# Minibinder designs against an ascorbate-specific PTS EIIA component

The target was the ascorbate-specific PTS system EIIA component from Vallitalea.

Target sequence: MLKDLCKVHDLIRVQVEVDDWEKAVNQGIQLLEAADFVEDGYGHAIIEDTKEHGPYYVICPGVAMPHARPEAGVKANGISIMTLKNPVNFGNPDNDPVHIVISLAATDNVTHLEMMQDVVTMLSSEENINKIKEADTADKILALL

Starting minibinder: GPSPEQLEREFRAWERAVRARLTPDMTDAEIIDLGAETALEIISPGSMHYLMVPIAQLLLRIAEARR

Structure prediction before any mutation:
């Protein structure tokens, strides 16, 4: 699932430069917007949820998985993978700084769990995480999916 | 929406079921598949949005602990 979606829609960006977590979220979601997977307000919904409830989607050291409810503007199922040239603090003391931003848009719980399975599989190895952080091409990340 | 008590009850029921279904020979991928399949069985649709991240976190920890 991940490999096919990412390759076809150019949903992988490596070594992206952003100044803060809001820009990191917006940049990752813009990939999904450009592919017409989400409406313009989806990224804003994630940012507002983060401000209100904290960075609950920073799932493990160095990795954020931004997402919102389908009602916030999901049009189709999509995932983007973005690595940061300089890591960014999201405000999660256990898991900051974030190097990898994996943005999710899912229309239903079955698809959401399938995407979670793919992400967790990719993140199950510290070696894989390090390869993703250091990748200088999208193809190197695709090879790990 | 689900109460905090409902979320905790469902999460713990899910965790118990996953741990009871684990076998010594499972690969990381099999553990993750088991966790997701069990969540679809046990977690109500309304609770899934709130439990997605805790589920993912625990599956990562279980897989790491067994390596």

All structures, and all gains, losses and ties described here, were computed rather than measured.

## Design 1: W14Y

W14Y gave a far better predicted binder than the starting sequence and became the template. Neither tryptophan nor tyrosine at this position in the binder's first helix made lasting contact with the target. Elsewhere, binder L59 came to rest against target M116, while binder L40 lost touch with target V110. The smaller ring may have let the helices settle differently, but the contacts did not explain so large a gain.

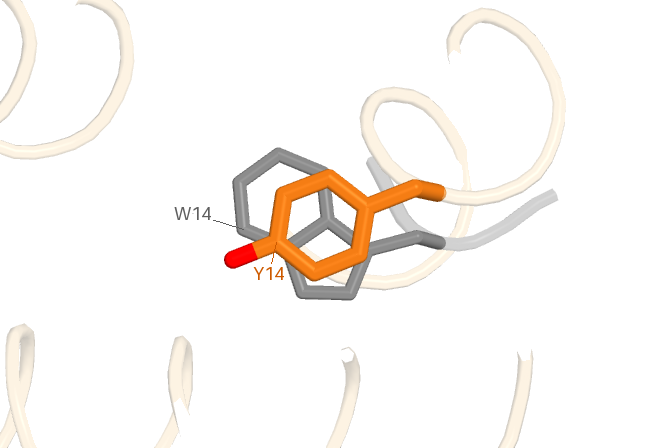
W14Y, with the old side chain in gray and the new in orange; target residues, blue in these close-ups, are too distant to appear. Throughout, dashed lines are the polar contacts of just the one model drawn; the text follows the consensus of the predictions, so the two can differ.

## Design 2: Q57R

Q57R was expected to reduce affinity sharply, so the template stood. In the binder's third helix, Q57 lay against target I59 and hydrogen-bonded to its backbone. Arginine kept both interactions and added a hydrogen bond to the backbone of target V58, so no lost contact accounted for the result. Its length and charge may have suited this loop less well than a neutral amide.

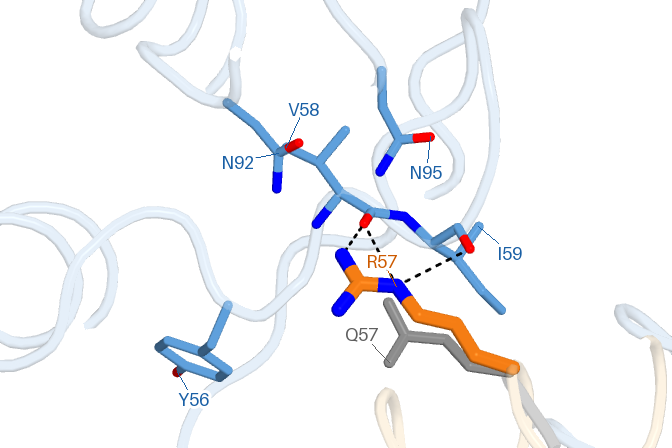
Q57R with target Y56, V58, I59, N92 and N95.

## Design 3: M52N

With M52N, the design ranked far worse than the template and was dropped. Methionine had reached from the third helix to H112, L113 and M116 on a target helix. With asparagine, no reliable binding mode emerged. A short, polar side chain was probably a poor match for this largely nonpolar patch.

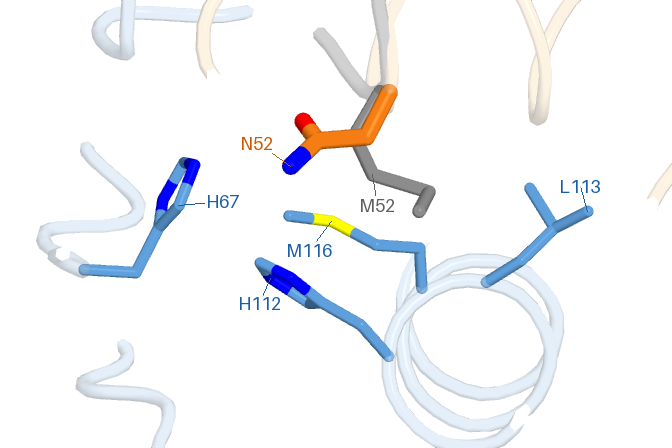
M52N with target H67, H112, L113 and M116.

## Design 4: M52Q

M52Q produced a much poorer predicted binder and was not kept. Glutamine comes closer to methionine in length, yet this variant could not be placed on the target with confidence either. Together, the two amides suggested that the surface around target L113 and M116 needed hydrophobic character as well as reach.

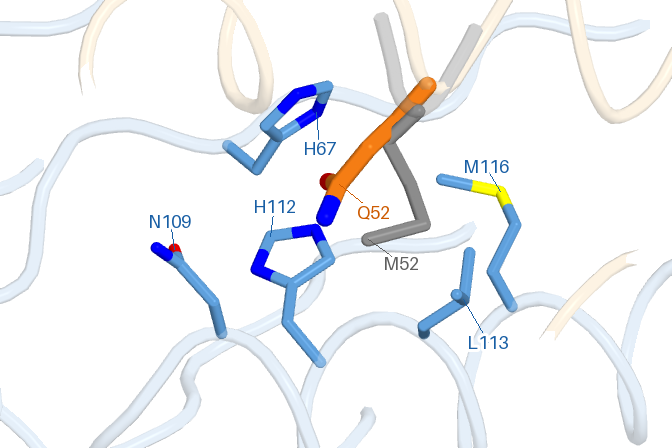
M52Q with target H67, N109, H112, L113 and M116.

## Design 5: A39Q/V53P

The A39Q/V53P pair ranked worse, leaving the template unchanged. In the binder's second helix, Q39 retained alanine's contact with target L113 and added a hydrogen bond to the backbone of target N109. In the third, V53 had touched target Y56, Y57 and I59; proline kept I59 but exchanged the tyrosines for target H67 and M116.

The whole binder shifted. It gained hydrogen bonds from its P2 backbone to target H53 and from its H49 to target D49, and its A36 met target V110. However, binder I32 left target V120 and T121, and binder D33 lost its hydrogen bond to target Q117. Those losses may have outweighed the gains. Proline can distort a helix, but neither mutation was tested alone.

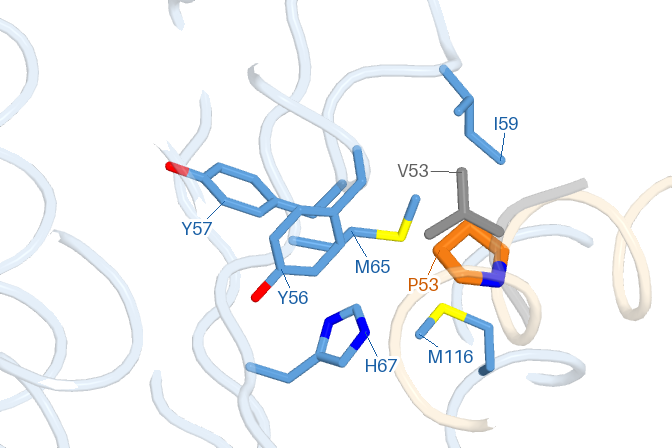
V53P with target Y56, Y57, I59, M65, H67 and M116.

## Design 6: L51N/R67K

L51N/R67K was expected to enhance affinity, and both mutations joined W14Y in the template. Position 51, in the third helix, had no persistent target contact before or after. At the binder's C-terminus, lysine preserved arginine's hydrogen bond to the backbone of target S124. Binder Y50 lost a hydrogen bond to target R69. These contacts offered no clear reason for the improvement, which could not be assigned to either mutation.

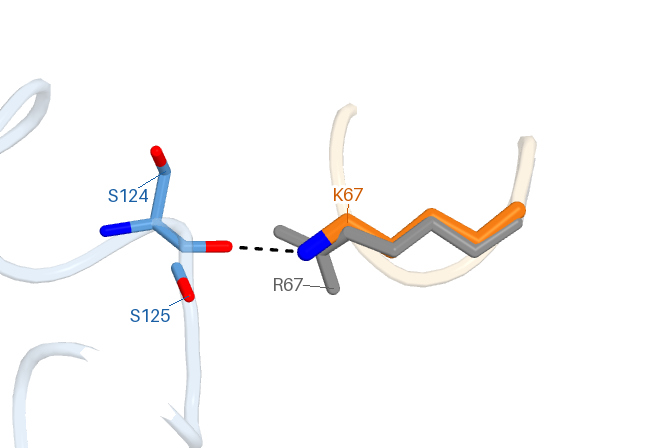
R67K with target S124 and S125.

## Design 7: H49E

H49E ranked far below the template and was discarded. Histidine in the third helix had rested against A68 and R69 in a target loop, whereas glutamate touched only R69. An acid beside an arginine might look attractive, but no salt bridge appeared. Losing the ring and placing a charge against the loop may both have been costly.

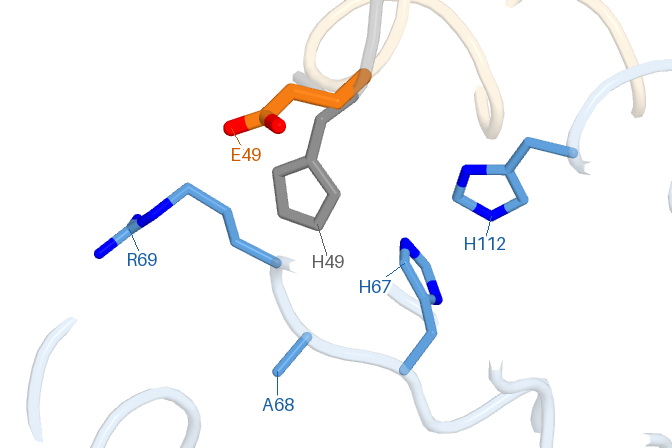
H49E with target H67, A68, R69 and H112.

## Design 8: A39G/K67I

Combining A39G and K67I made a far poorer predicted binder, and neither was retained. Binder A39 had contacted target L113, and binder K67 had hydrogen-bonded to the backbone of target S124. The variant had no dependable modelled position on the target. Glycine removes a methyl group and tends to destabilize helices, while isoleucine's side chain cannot form hydrogen bonds. Either change, or both, could have been responsible.

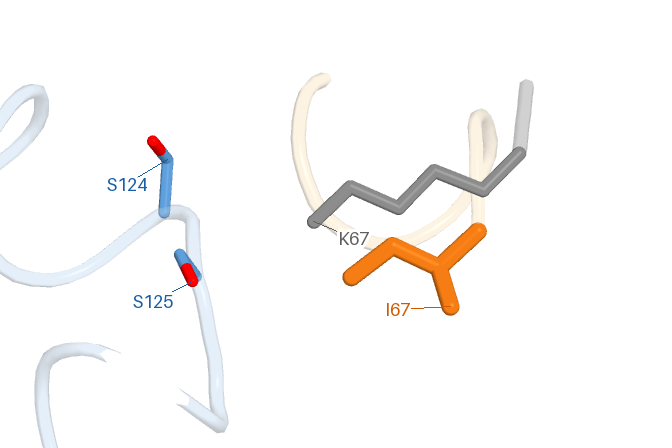
K67I with target S124 and S125, the variant overlaid on the earlier design's pose.

## Design 9: Q57F

A large drop in predicted affinity followed Q57F, and the template kept its glutamine. The binding mode became uncertain. Phenylalanine is bulkier and has no side-chain group to replace the hydrogen bond to the backbone of target I59. As with arginine, a larger residue seemed ill suited to this loop.

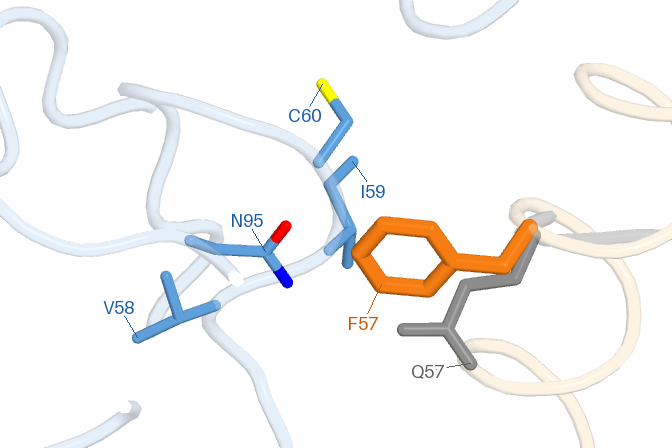
Q57F with target V58, I59, C60 and N95, the variant overlaid on the earlier design's pose.

## Design 10: I42V

I42V ranked about level with the template and was not adopted. Neither residue at this second-helix position engaged the target consistently, so trimming a methyl group plausibly mattered little. The hydrogen bond from binder Y50 to target R69 returned without an evident benefit.

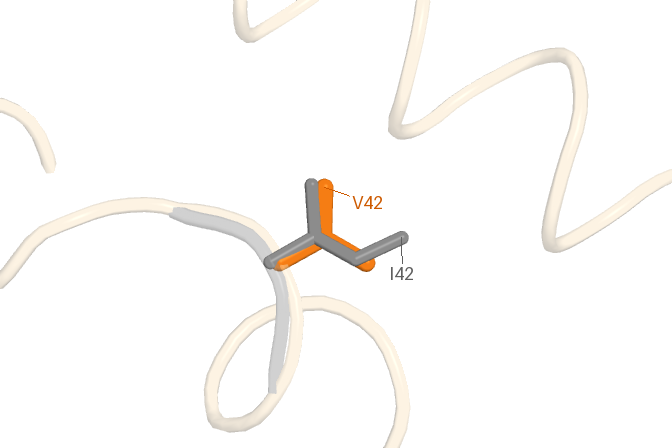
I42V, with no target residue near enough to be drawn.

## Design 11: L60I

L60I was a poorer predicted binder, so leucine stayed. From the third helix, L60 had spanned target C60, V120, L123 and S124. Isoleucine kept V120 and L123 but lost C60 and S124, although binder Y50 again bonded to target R69. The two side chains are similar in size and hydrophobicity, which pointed to shape: branching nearer the backbone probably filled this site less well.

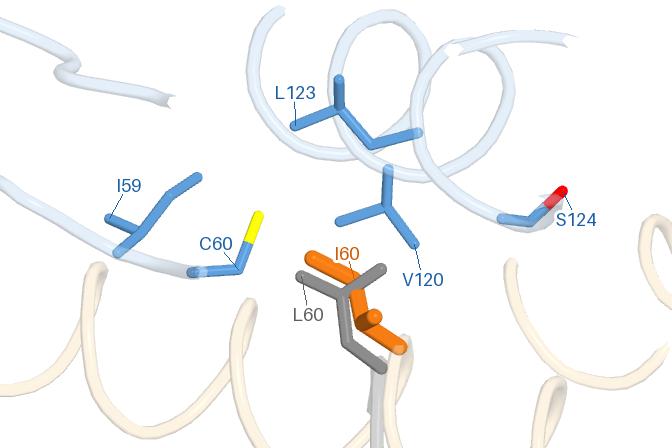
L60I with target I59, C60, V120, L123 and S124.

## Design 12: Q57V

Q57V was expected to reduce affinity greatly and was set aside. No trustworthy arrangement of the complex was found. Valine is short and nonpolar, and could not reproduce glutamine's hydrogen bond to the backbone of target I59. Taken with arginine and phenylalanine, it suggested that this position needed both a hydrogen-bonding group and a close match to glutamine's size or neutrality.

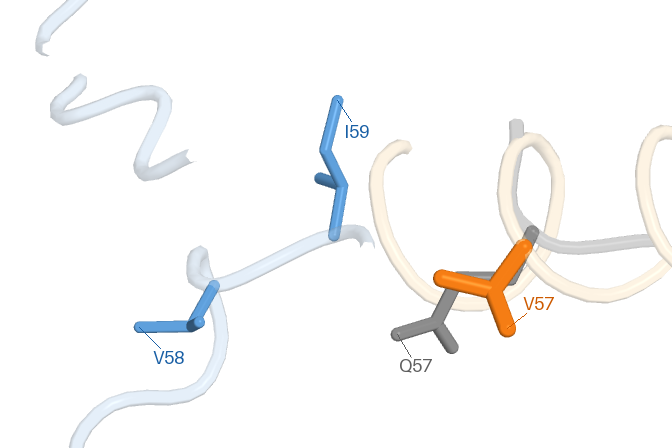
Q57V with target V58 and I59.

## Design 13: H49F

The H49F design ranked worse and did not replace the template. Phenylalanine held histidine's contacts with target A68 and R69 and extended to target H67 and H112, while binder Y50 regained its bond to target R69. Broader contact therefore did not yield a better prediction. Histidine's smaller, polar ring may have been a better match for these polar neighbors.

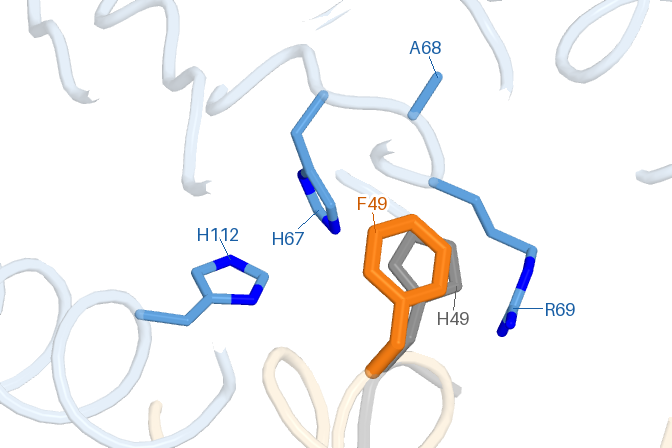
H49F with target H67, A68, R69 and H112.

## Design 14: H49S

H49S was expected to reduce affinity, and histidine remained in the template. Serine gave up the contacts with target A68 and R69, leaving a backbone hydrogen bond with target H67. It was probably too small to cover the loop. Across the substitutions here, a compact polar ring appeared to fit best, and the acid fared worst.

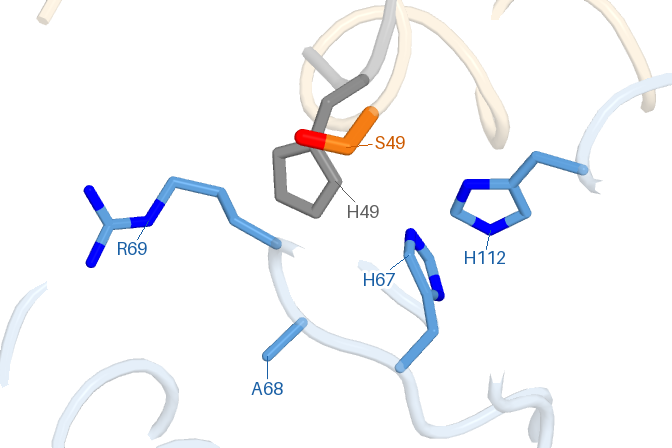
H49S with target H67, A68, R69 and H112.

## Design 15: I32S

I32S yielded a much poorer predicted binder and was not carried forward. Isoleucine in the second helix had covered target Q117, V120 and T121; serine offered only a hydrogen bond to Q117. Binder A39 and M52 also lost target L113, and binder L59 lost target M116, though the bond from binder Y50 to target R69 reappeared. The spread of these losses suggested that I32 helped seat the binder along the target helix.

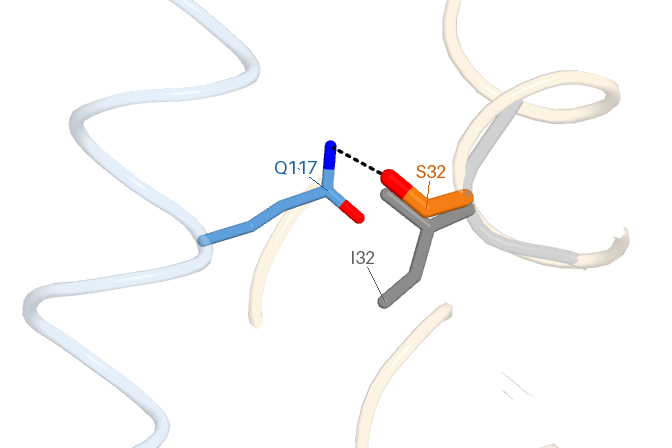
I32S with target Q117, the old binder overlaid on the new pose.

## Design 16: I32E

I32E ranked far worse, and the template was retained. The prediction did not settle on a credible complex. Glutamate is longer than serine, but in the template's arrangement it would have brought a charge up against target V120 and T121. Both replacements were consistent with a need for nonpolar bulk here.

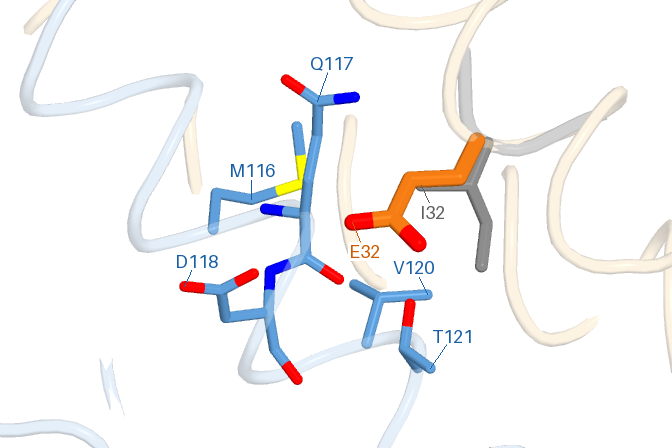
I32E with target M116, Q117, D118, V120 and T121, the variant overlaid on the earlier design's pose.

## Design 17: A63L

A63L was expected to enhance affinity and was added to the template. Alanine, late in the third helix, had made no regular contact with the target, and leucine only grazed target V120 and S124. It may have extended the hydrophobic surface beside binder L60, but such light contact explained the gain only in part.

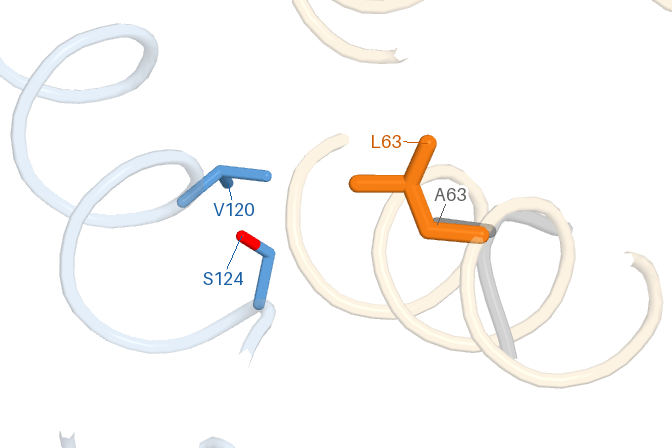
A63L with target V120 and S124.

## The resulting binder: W14Y/L51N/A63L/R67K

The best design combined W14Y, L51N, A63L and R67K. It ranked far better than the starting minibinder, and its interface was predicted with confidence.

Final sequence: GPSPEQLEREFRAYERAVRARLTPDMTDAEIIDLGAETALEIISPGSMHYNMVPIAQLLLRILEARK

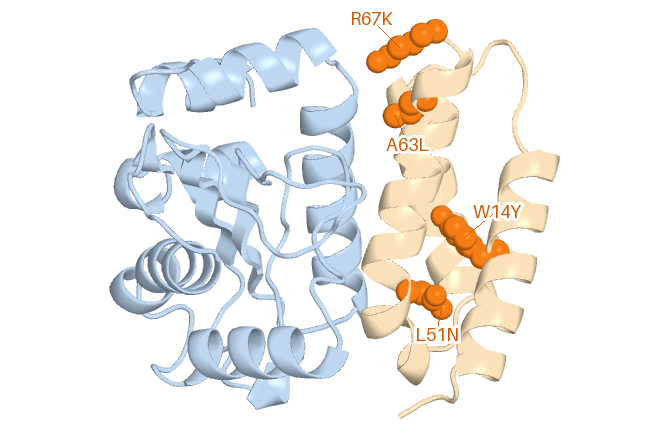
The final complex, with the target in pale blue, the binder in pale orange and the side chains that differ from the start as orange spheres.

## What the predictions favor for this target

The predictions favored nonpolar side chains from the binder's second and third helices along the target surface running from L113 to L123. Binder position 32 did best with isoleucine against target V120 and T121, position 52 with methionine against target L113 and M116, and position 60 with leucine against target C60, V120 and L123. Binder A39, L40 and M48 also covered target L113, and binder I55, A56 and L59 surrounded target M116.

The target's loops called for more specific chemistry: glutamine at binder position 57 to bond with the backbone of target I59, and histidine at binder position 49 against target A68 and R69. The best design also kept binder V53 against target Y57 and I59, along with hydrogen bonds from binder D33 to target Q117, and from binder K67 to the backbone of target S124.

The predictions argued against polar or charged replacements at binder positions 32 and 52, isoleucine at 60, and every alternative tried at 49 and 57, especially glutamate at 49. A39Q/V53P and A39G/K67I were disfavored as pairs. Extra contacts or hydrogen bonds were not enough to improve a design. The predicted gains came with the main interface residues left in place and changes made away from the target or at the rim: tyrosine at binder position 14, leucine at 63, and asparagine at 51 together with lysine at 67.